Q: The target is bacterial acyl carrier protein: MTTPALSKAEVYEQLKQVLVDEFGLPADQLGPEAHLVKDLDLDSIDWIDMAVALEVKTGQELKQQELASIRTIQDVVDVIHRKLQPGQP

The starting minibinder is: SRPRRIVREIIRELIDRVRESDEEFSLEEIERMAREIAEEVIEEADREEGVSEEDKERVRKLALLYARKFHSWFGFLKKAFFNQ

A: Every structure and binding effect described here is computed, not measured.

Q: What does Arg12Leu do in the binder's first helix?

A: Predicted affinity decreases sharply. Arg12 forms a salt bridge with target Asp43 and lies against Ile45, whereas the mutant has no reliable binding pose. Positive charge probably matters beside this acidic patch. The starting sequence remains the working design.

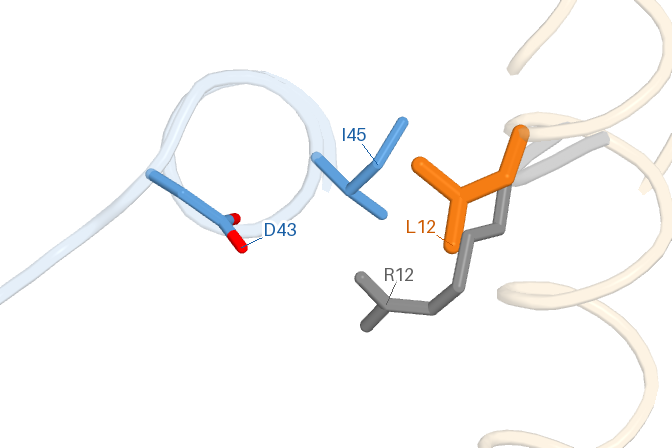
Arg12Leu is shown with the old side chain gray, the new one orange, and target Asp43 and Ile45 blue. In every panel, a dashed line is a polar contact in that particular model; the text follows the consensus of the predictions, so the two can differ.

Q: What about Lys69Val with Ala80Tyr, both in the third helix?

A: This mutant comes out ahead in the prediction and becomes the working design. Position 69 trades salt bridges with target Glu55 and Glu61 for nonpolar contact with Ala51 and Val52. Tyr80 reaches target His35 and Val37, where alanine had no steady partner. Elsewhere, binder Arg68 takes over contact with Glu55 and Glu61, while binder Arg4 and Trp73 lose some interactions. Added packing may explain the gain, but neither mutation can be credited alone.

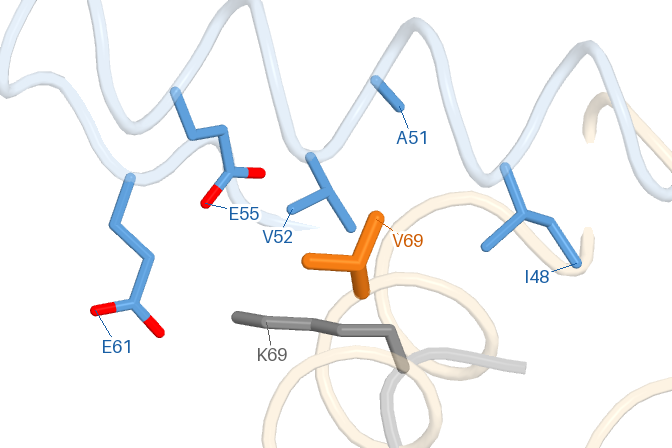
Lys69Val is shown with target Ala51, Val52, Glu55 and Glu61.

Q: And Ser72Glu with Lys79Glu, on the same helix?

A: The pair is predicted to bind more weakly and is dropped. Ser72's hydrogen bond to the backbone of target Leu62 disappears, and Glu72 sits near target Glu61, where the like charges may repel. Position 79, previously without a steady contact, only grazes target Arg71.

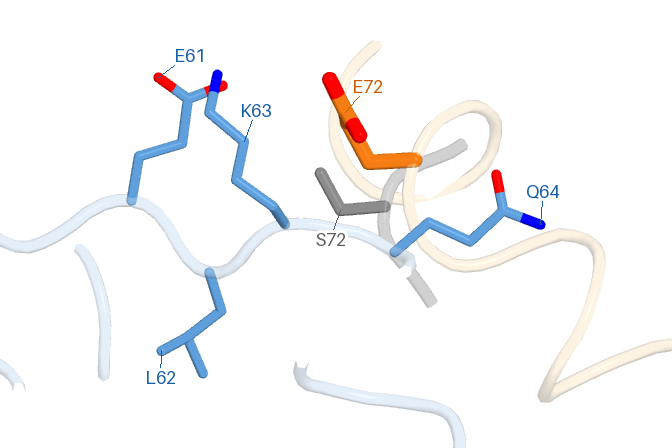
Ser72Glu is shown with target Glu61, Leu62, Lys63 and Gln64.

Q: How does Val69Leu fare?

A: It underperforms badly in silico, so valine stays. Val69 rests against target Ala51 and Val52, but with leucine the binder cannot be placed confidently. Both side chains are hydrophobic, which suggests that size or shape matters here.

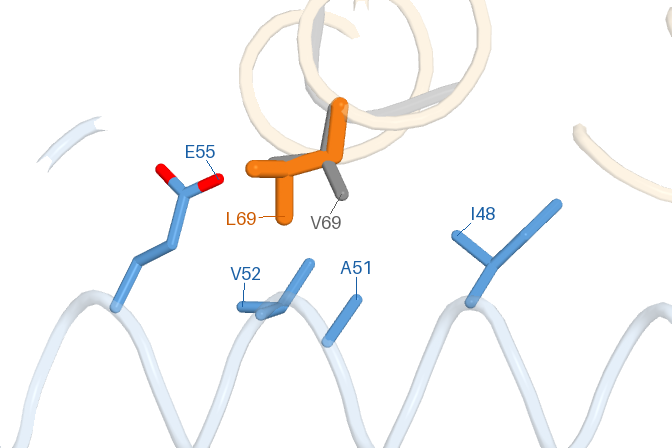
Val69Leu is overlaid on the earlier pose, beside target Ile48, Ala51, Val52 and Glu55.

Q: What happens with Trp73Ala, a helical turn along?

A: Predicted affinity increases, and Ala73 joins the working design. Tryptophan touches target Trp47, Ala51, Leu67 and Ile70, while alanine keeps only Trp47. The surrounding contacts rearrange: some vanish, but binder Val69 reaches target Ile48, binder Phe76 meets target Arg71, and binder Arg4 regains a salt bridge with target Glu22. Removing the bulky ring may let the helix seat better.

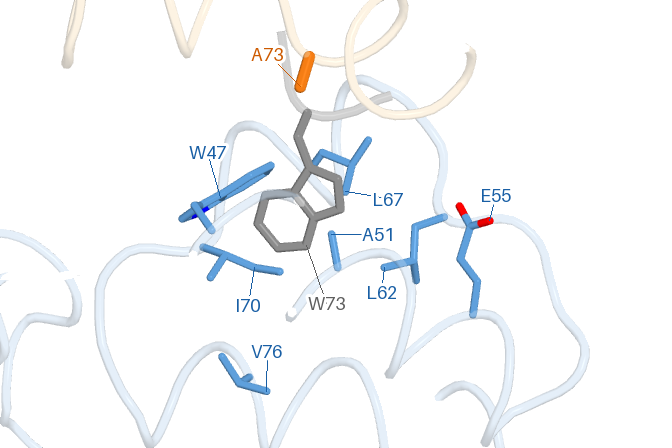
Trp73Ala is shown with target Trp47, Ala51, Leu67 and Ile70.

Q: What of Val69Lys with Tyr80Lys?

A: The pair is expected to reduce affinity greatly and is not kept. Lys69 makes extensive contacts, including a salt bridge with target Glu55, but binder Arg68 loses its bridges to Glu55 and Glu61. Tyr80 only skims target Lys38 and Arg71, while Lys80 touches Val37 and brings like charge near Arg71. Displacement of Arg68 or repulsion could be responsible; this mutant cannot separate them.

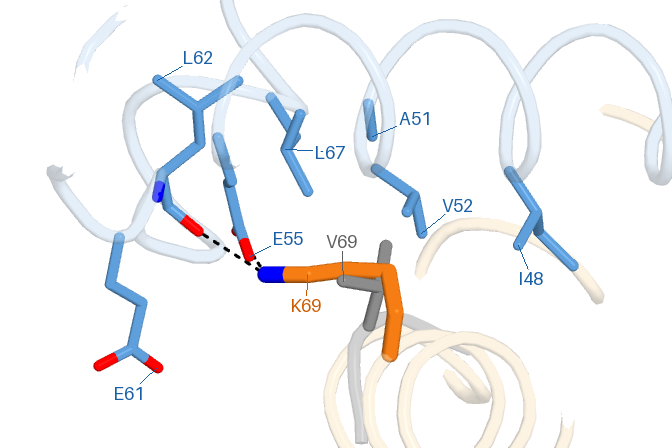
Val69Lys is shown with target Ile48, Val52, Glu55 and Glu61.

Q: What does Leu65Ala do in the third helix?

A: Predicted affinity is about unchanged, and Leu65 stays. Its contact with target Val52 dwindles with alanine, and binder Arg4 loses its bridge to target Glu22. Neither interaction appears essential.

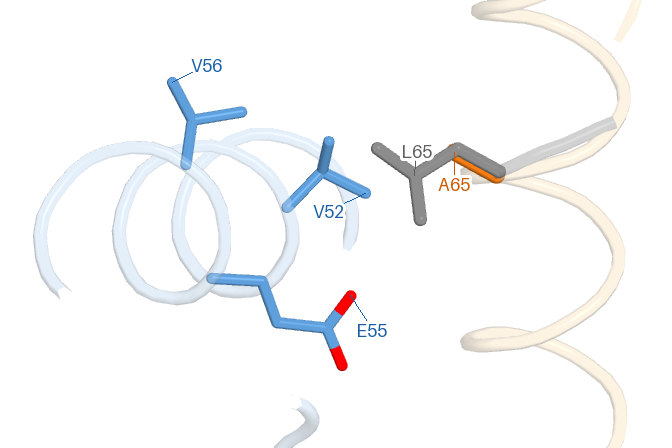
Leu65Ala is shown with target Val52, Glu55 and Val56.

Q: And Arg4Gln in the first helix, with Phe81Arg in the third?

A: This mutant comes out behind in the prediction and is set aside. Arg4's salt bridges with target Glu22 and Asp49 give way to a hydrogen bond with Asp49. Phe81 nestles against target Val37, Asp43, Ser44 and Trp47, whereas arginine finds no lasting contact. Lost charge pairing, lost aromatic packing or both could explain it.

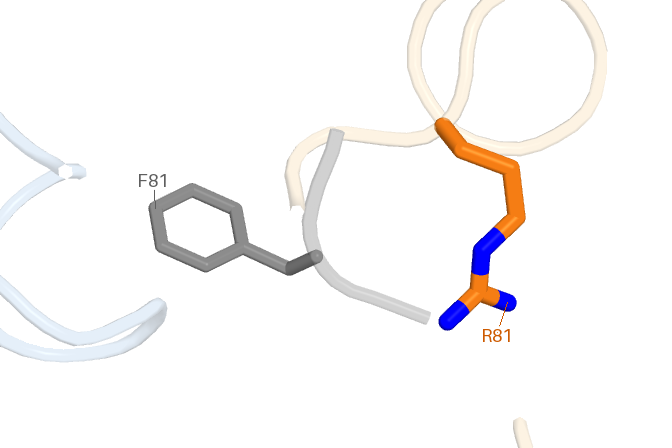
Phe81Arg is shown with the old binder overlaid on the new pose and no target residue close enough to draw.

Q: What about Tyr80Lys alone?

A: It comes out about level in the prediction, and tyrosine stays. Lysine replaces glancing contacts with packing against target Val37, though near the positive Lys38. This tolerance points to Val69Lys as the main liability in the earlier double-lysine mutant.

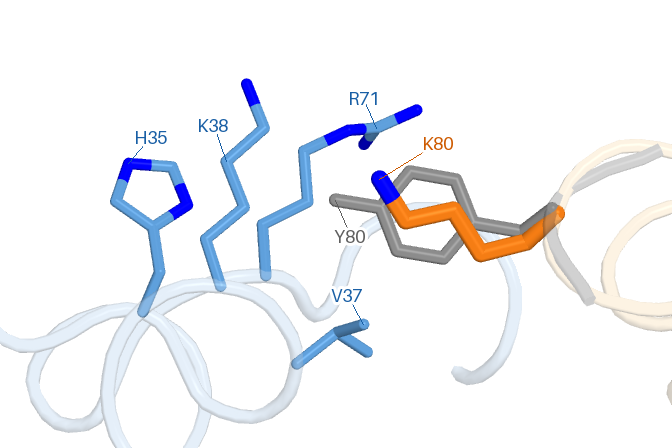
Tyr80Lys is shown with target His35, Val37, Lys38 and Arg71.

Q: How do Arg5Glu in the first helix and Tyr66Phe in the third fare together?

A: The mutant is predicted to bind more tightly, and both mutations enter the working design. Neither residue at position 5 holds a target contact. Phe66 keeps tyrosine's packing against target Ile48, Asp49 and Val52 but lacks its hydrogen bond to Asp49. The hydroxyl seems dispensable, though the contacts do not explain the gain or show which mutation supplies it.

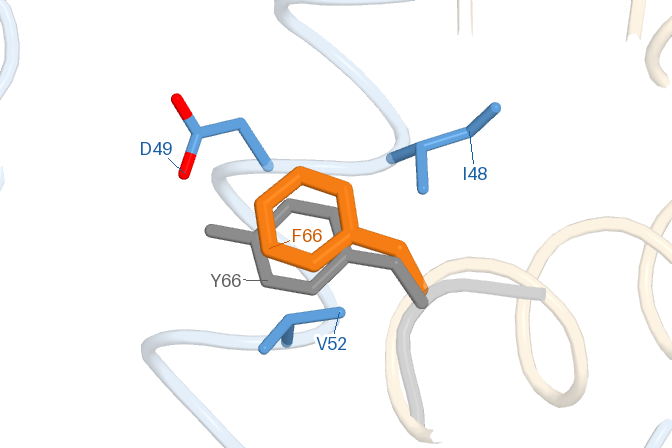
Tyr66Phe is shown with target Ile48, Asp49 and Val52.

Q: What follows from Phe66Glu with Val69Thr?

A: Predicted affinity decreases steeply, so neither is kept. Both positions retain their packing partners, and Thr69 adds a hydrogen bond to target Glu55. However, Glu66 puts negative charge beside target Asp49, which loses its salt bridge with binder Arg4. Repulsion and the cost of burying polar groups against target Ile48 and Val52 are plausible causes.

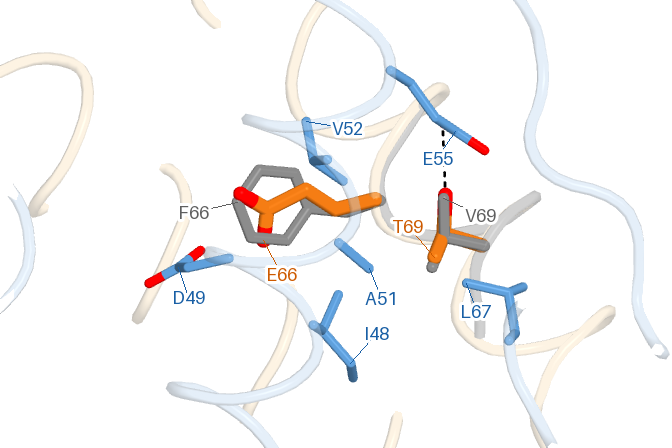
Phe66Glu and Val69Thr are shown with target Ile48, Asp49, Val52 and Glu55.

Q: And Arg8Gln, in the first helix, with Tyr80Phe?

A: The pair falls far behind in the prediction and is discarded. Gln8 still touches target Ile45, but a hydrogen bond to Asp49 replaces arginine's salt bridges with Asp46 and Asp49. Phe80 stays against target Arg71 without the hydrogen bond that tyrosine now makes there. Since position 80 tolerated lysine, losing Arg8 is the likelier cause, though it is not isolated.

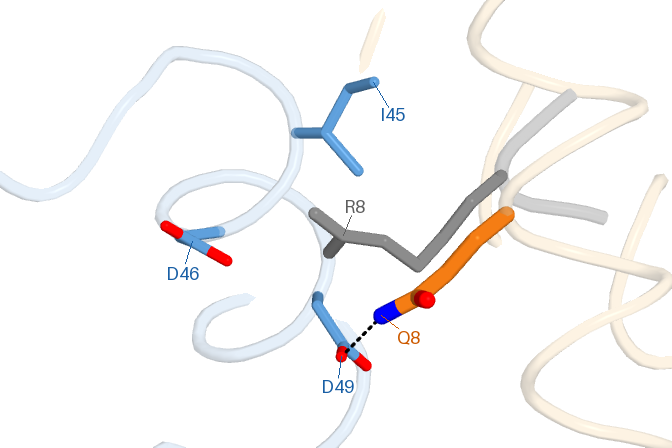
Arg8Gln is shown with target Ile45, Asp46 and Asp49.

Q: What about Glu28Ala, in the second helix, with Ala73Gly?

A: Much weaker binding is predicted, and the working design stands. Glu28 has no steady target contact, while Ala73 now touches target Trp47 and Leu67. The mutant has no dependable pose. Glycine may remove that packing and loosen the helix, although an effect of Glu28Ala on the fold cannot be excluded.

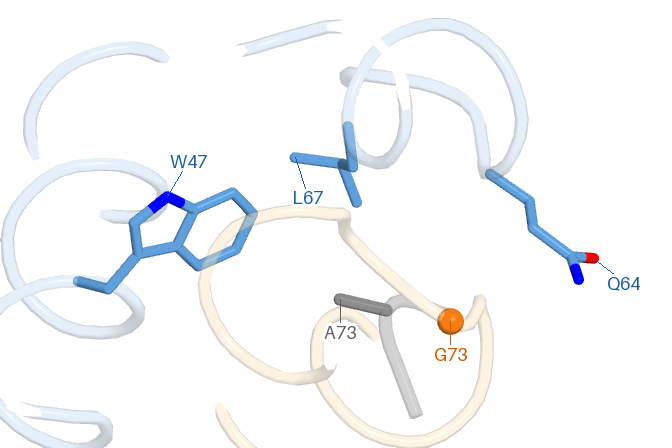
Ala73Gly is overlaid on the earlier pose, beside target Trp47, Gln64 and Leu67.

Q: What does Arg8Glu do by itself?

A: It is expected to reduce affinity severely, so arginine stays. Arg8 pairs with target Asp46 and Asp49 and leans on Ile45; with glutamate, no convincing complex emerges. Reversing the charge probably turns attraction into repulsion.

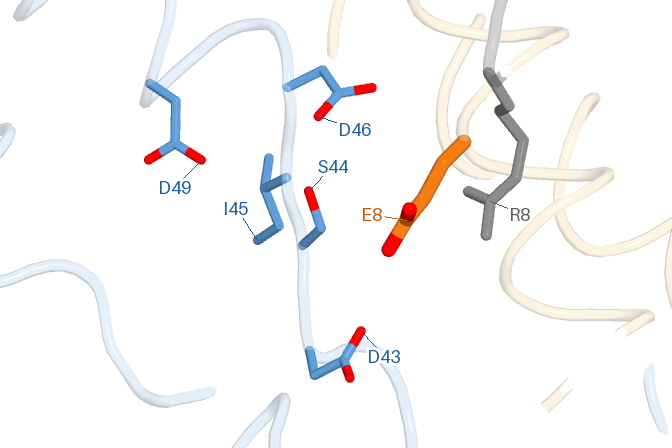
Arg8Glu is shown with target Ile45, Asp46 and Asp49.

Q: And Glu20Ala, further along the first helix?

A: Predicted affinity holds about steady, and the mutation is not adopted. Neither side chain engages the target consistently, which fits a position outside the interface.

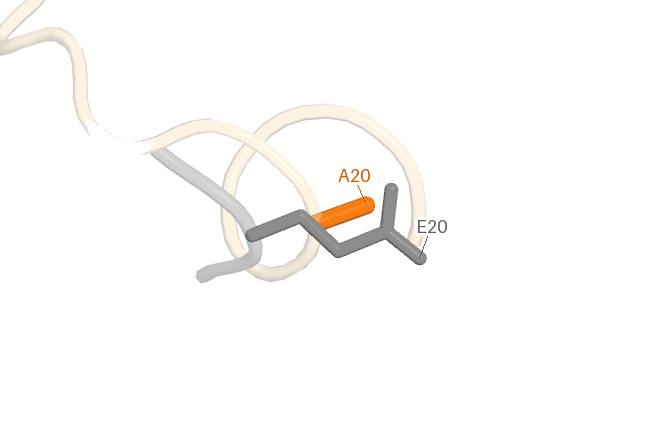
Glu20Ala is shown with no target residue near enough to draw.

Q: How does Arg12Phe fare with the third-helix mutation Phe76Thr?

A: In silico, the pair underperforms by a wide margin and is dropped. In the working design, Arg12 lies against target Ile45, and Phe76 against target Trp47, Ala68 and Arg71. The mutant's placement is uncertain. Losing the charge at 12 echoes Arg12Leu, but removing the ring at 76 may also contribute.

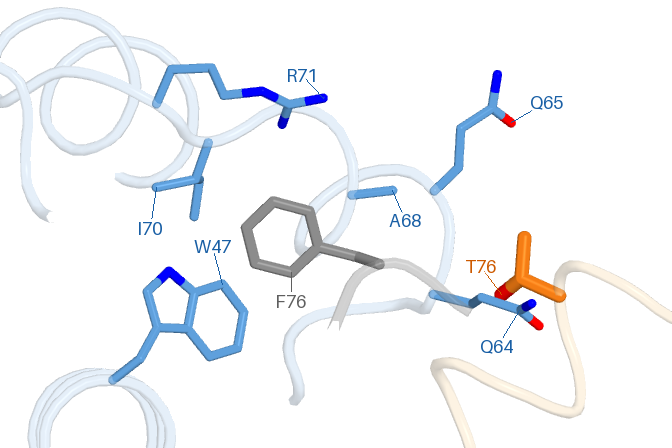
Phe76Thr is overlaid on the earlier pose, beside target Trp47, Ala68 and Arg71.

Q: What of Asp22Pro, in a binder loop?

A: The mutant is predicted to bind about as tightly, and Asp22 stays. Neither residue has a stable target contact. Binder Ile11 loses touch with target Ile45, apparently at little cost.

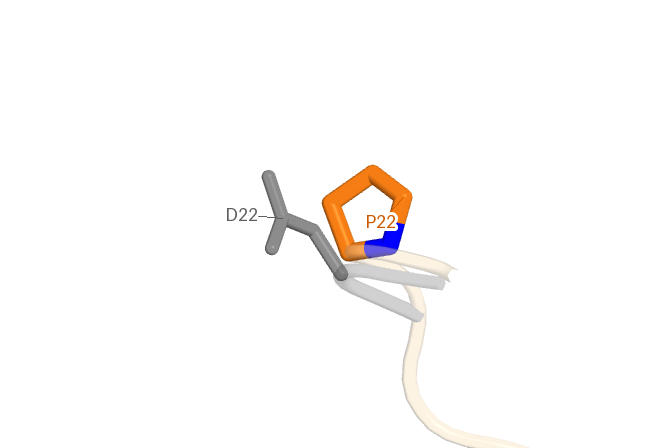
Asp22Pro is shown with no target residue within drawing range.

Q: What happens with Arg12Lys?

A: Little change in affinity is expected, and arginine is retained. Lysine lies against target Ile45 as arginine does, although binder Ile11 again loses that contact. Set beside the leucine and phenylalanine mutants, this suggests that a long, positive side chain suits the acidic surroundings even without a persistent salt bridge.

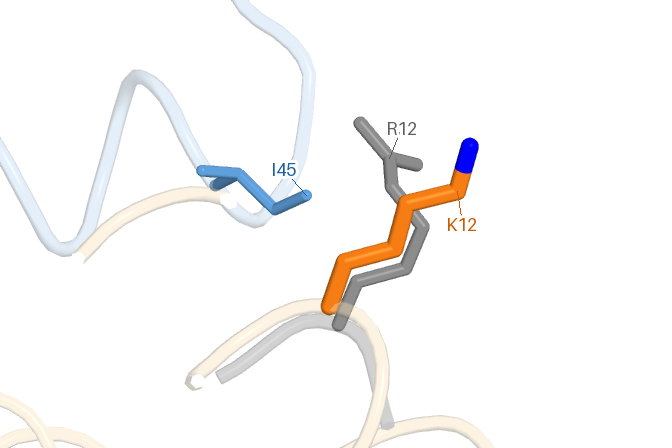
Arg12Lys is shown with target Ile45.

Q: And Arg4Met with Arg8Trp?

A: Predicted affinity decreases greatly, and neither is adopted. Arg4 hydrogen-bonds to the backbone of target Glu22 and pairs with Asp49, while Arg8 bridges Asp46 and Asp49. The mutant yields no trustworthy pose, probably because hydrophobic bulk cannot replace those charge pairs.

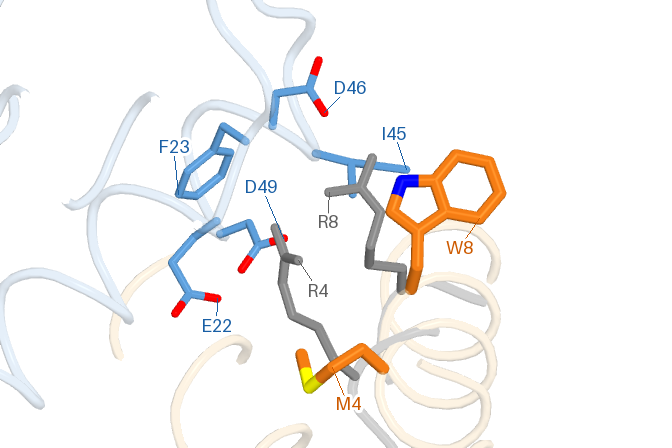
Arg4Met and Arg8Trp are overlaid on the earlier pose, beside target Glu22, Ile45, Asp46 and Asp49.

Q: Which design is best overall?

A: The working design carrying Arg5Glu, Tyr66Phe, Lys69Val, Trp73Ala and Ala80Tyr comes out far ahead of the start in the prediction, with a confidently modelled interface.

Its sequence is: SRPREIVREIIRELIDRVRESDEEFSLEEIERMAREIAEEVIEEADREEGVSEEDKERVRKLALLFARVFHSAFGFLKKYFFNQ

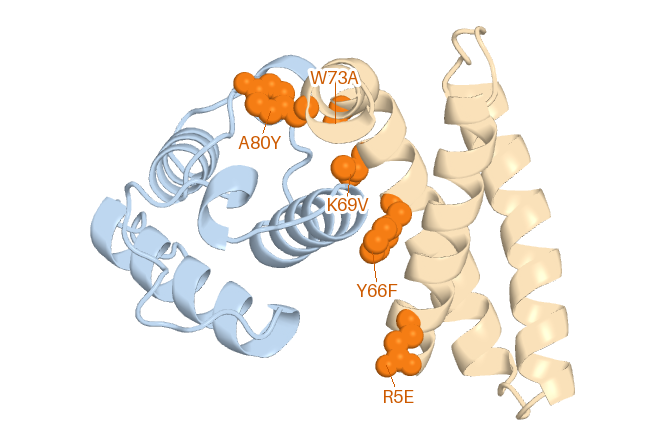
The final complex shows the target in pale blue, the binder in pale orange, and side chains that differ from the start as orange spheres.

Q: What does this target want from a binder?

A: On the binder's first helix, the predictions favor positive charge: arginines at 4 and 8 facing the acidic patch of target Glu22, Asp46 and Asp49, and arginine or lysine at 12 against target Ile45.

On the third helix, they favor a closely fitted hydrophobic face. Phe66, Val69, Phe70 and Leu77 cover the surface around target Ile48, while a small Ala73 and the aromatic Phe76 and Phe81 surround target Trp47. Alongside them, binder Arg68 pairs with target Glu55 and Glu61. Binder positions 20, 22, 65 and 80 tolerate the single substitutions tried.

The predictions argue against glutamate at binder position 8, leucine at 12, leucine or lysine at 69, and tryptophan at 73. With less certainty, because the mutations come in pairs, they also disfavor glutamate at 66 or 72, glycine at 73, neutral residues at 4 and 8, and losing the rings at 76 or 81.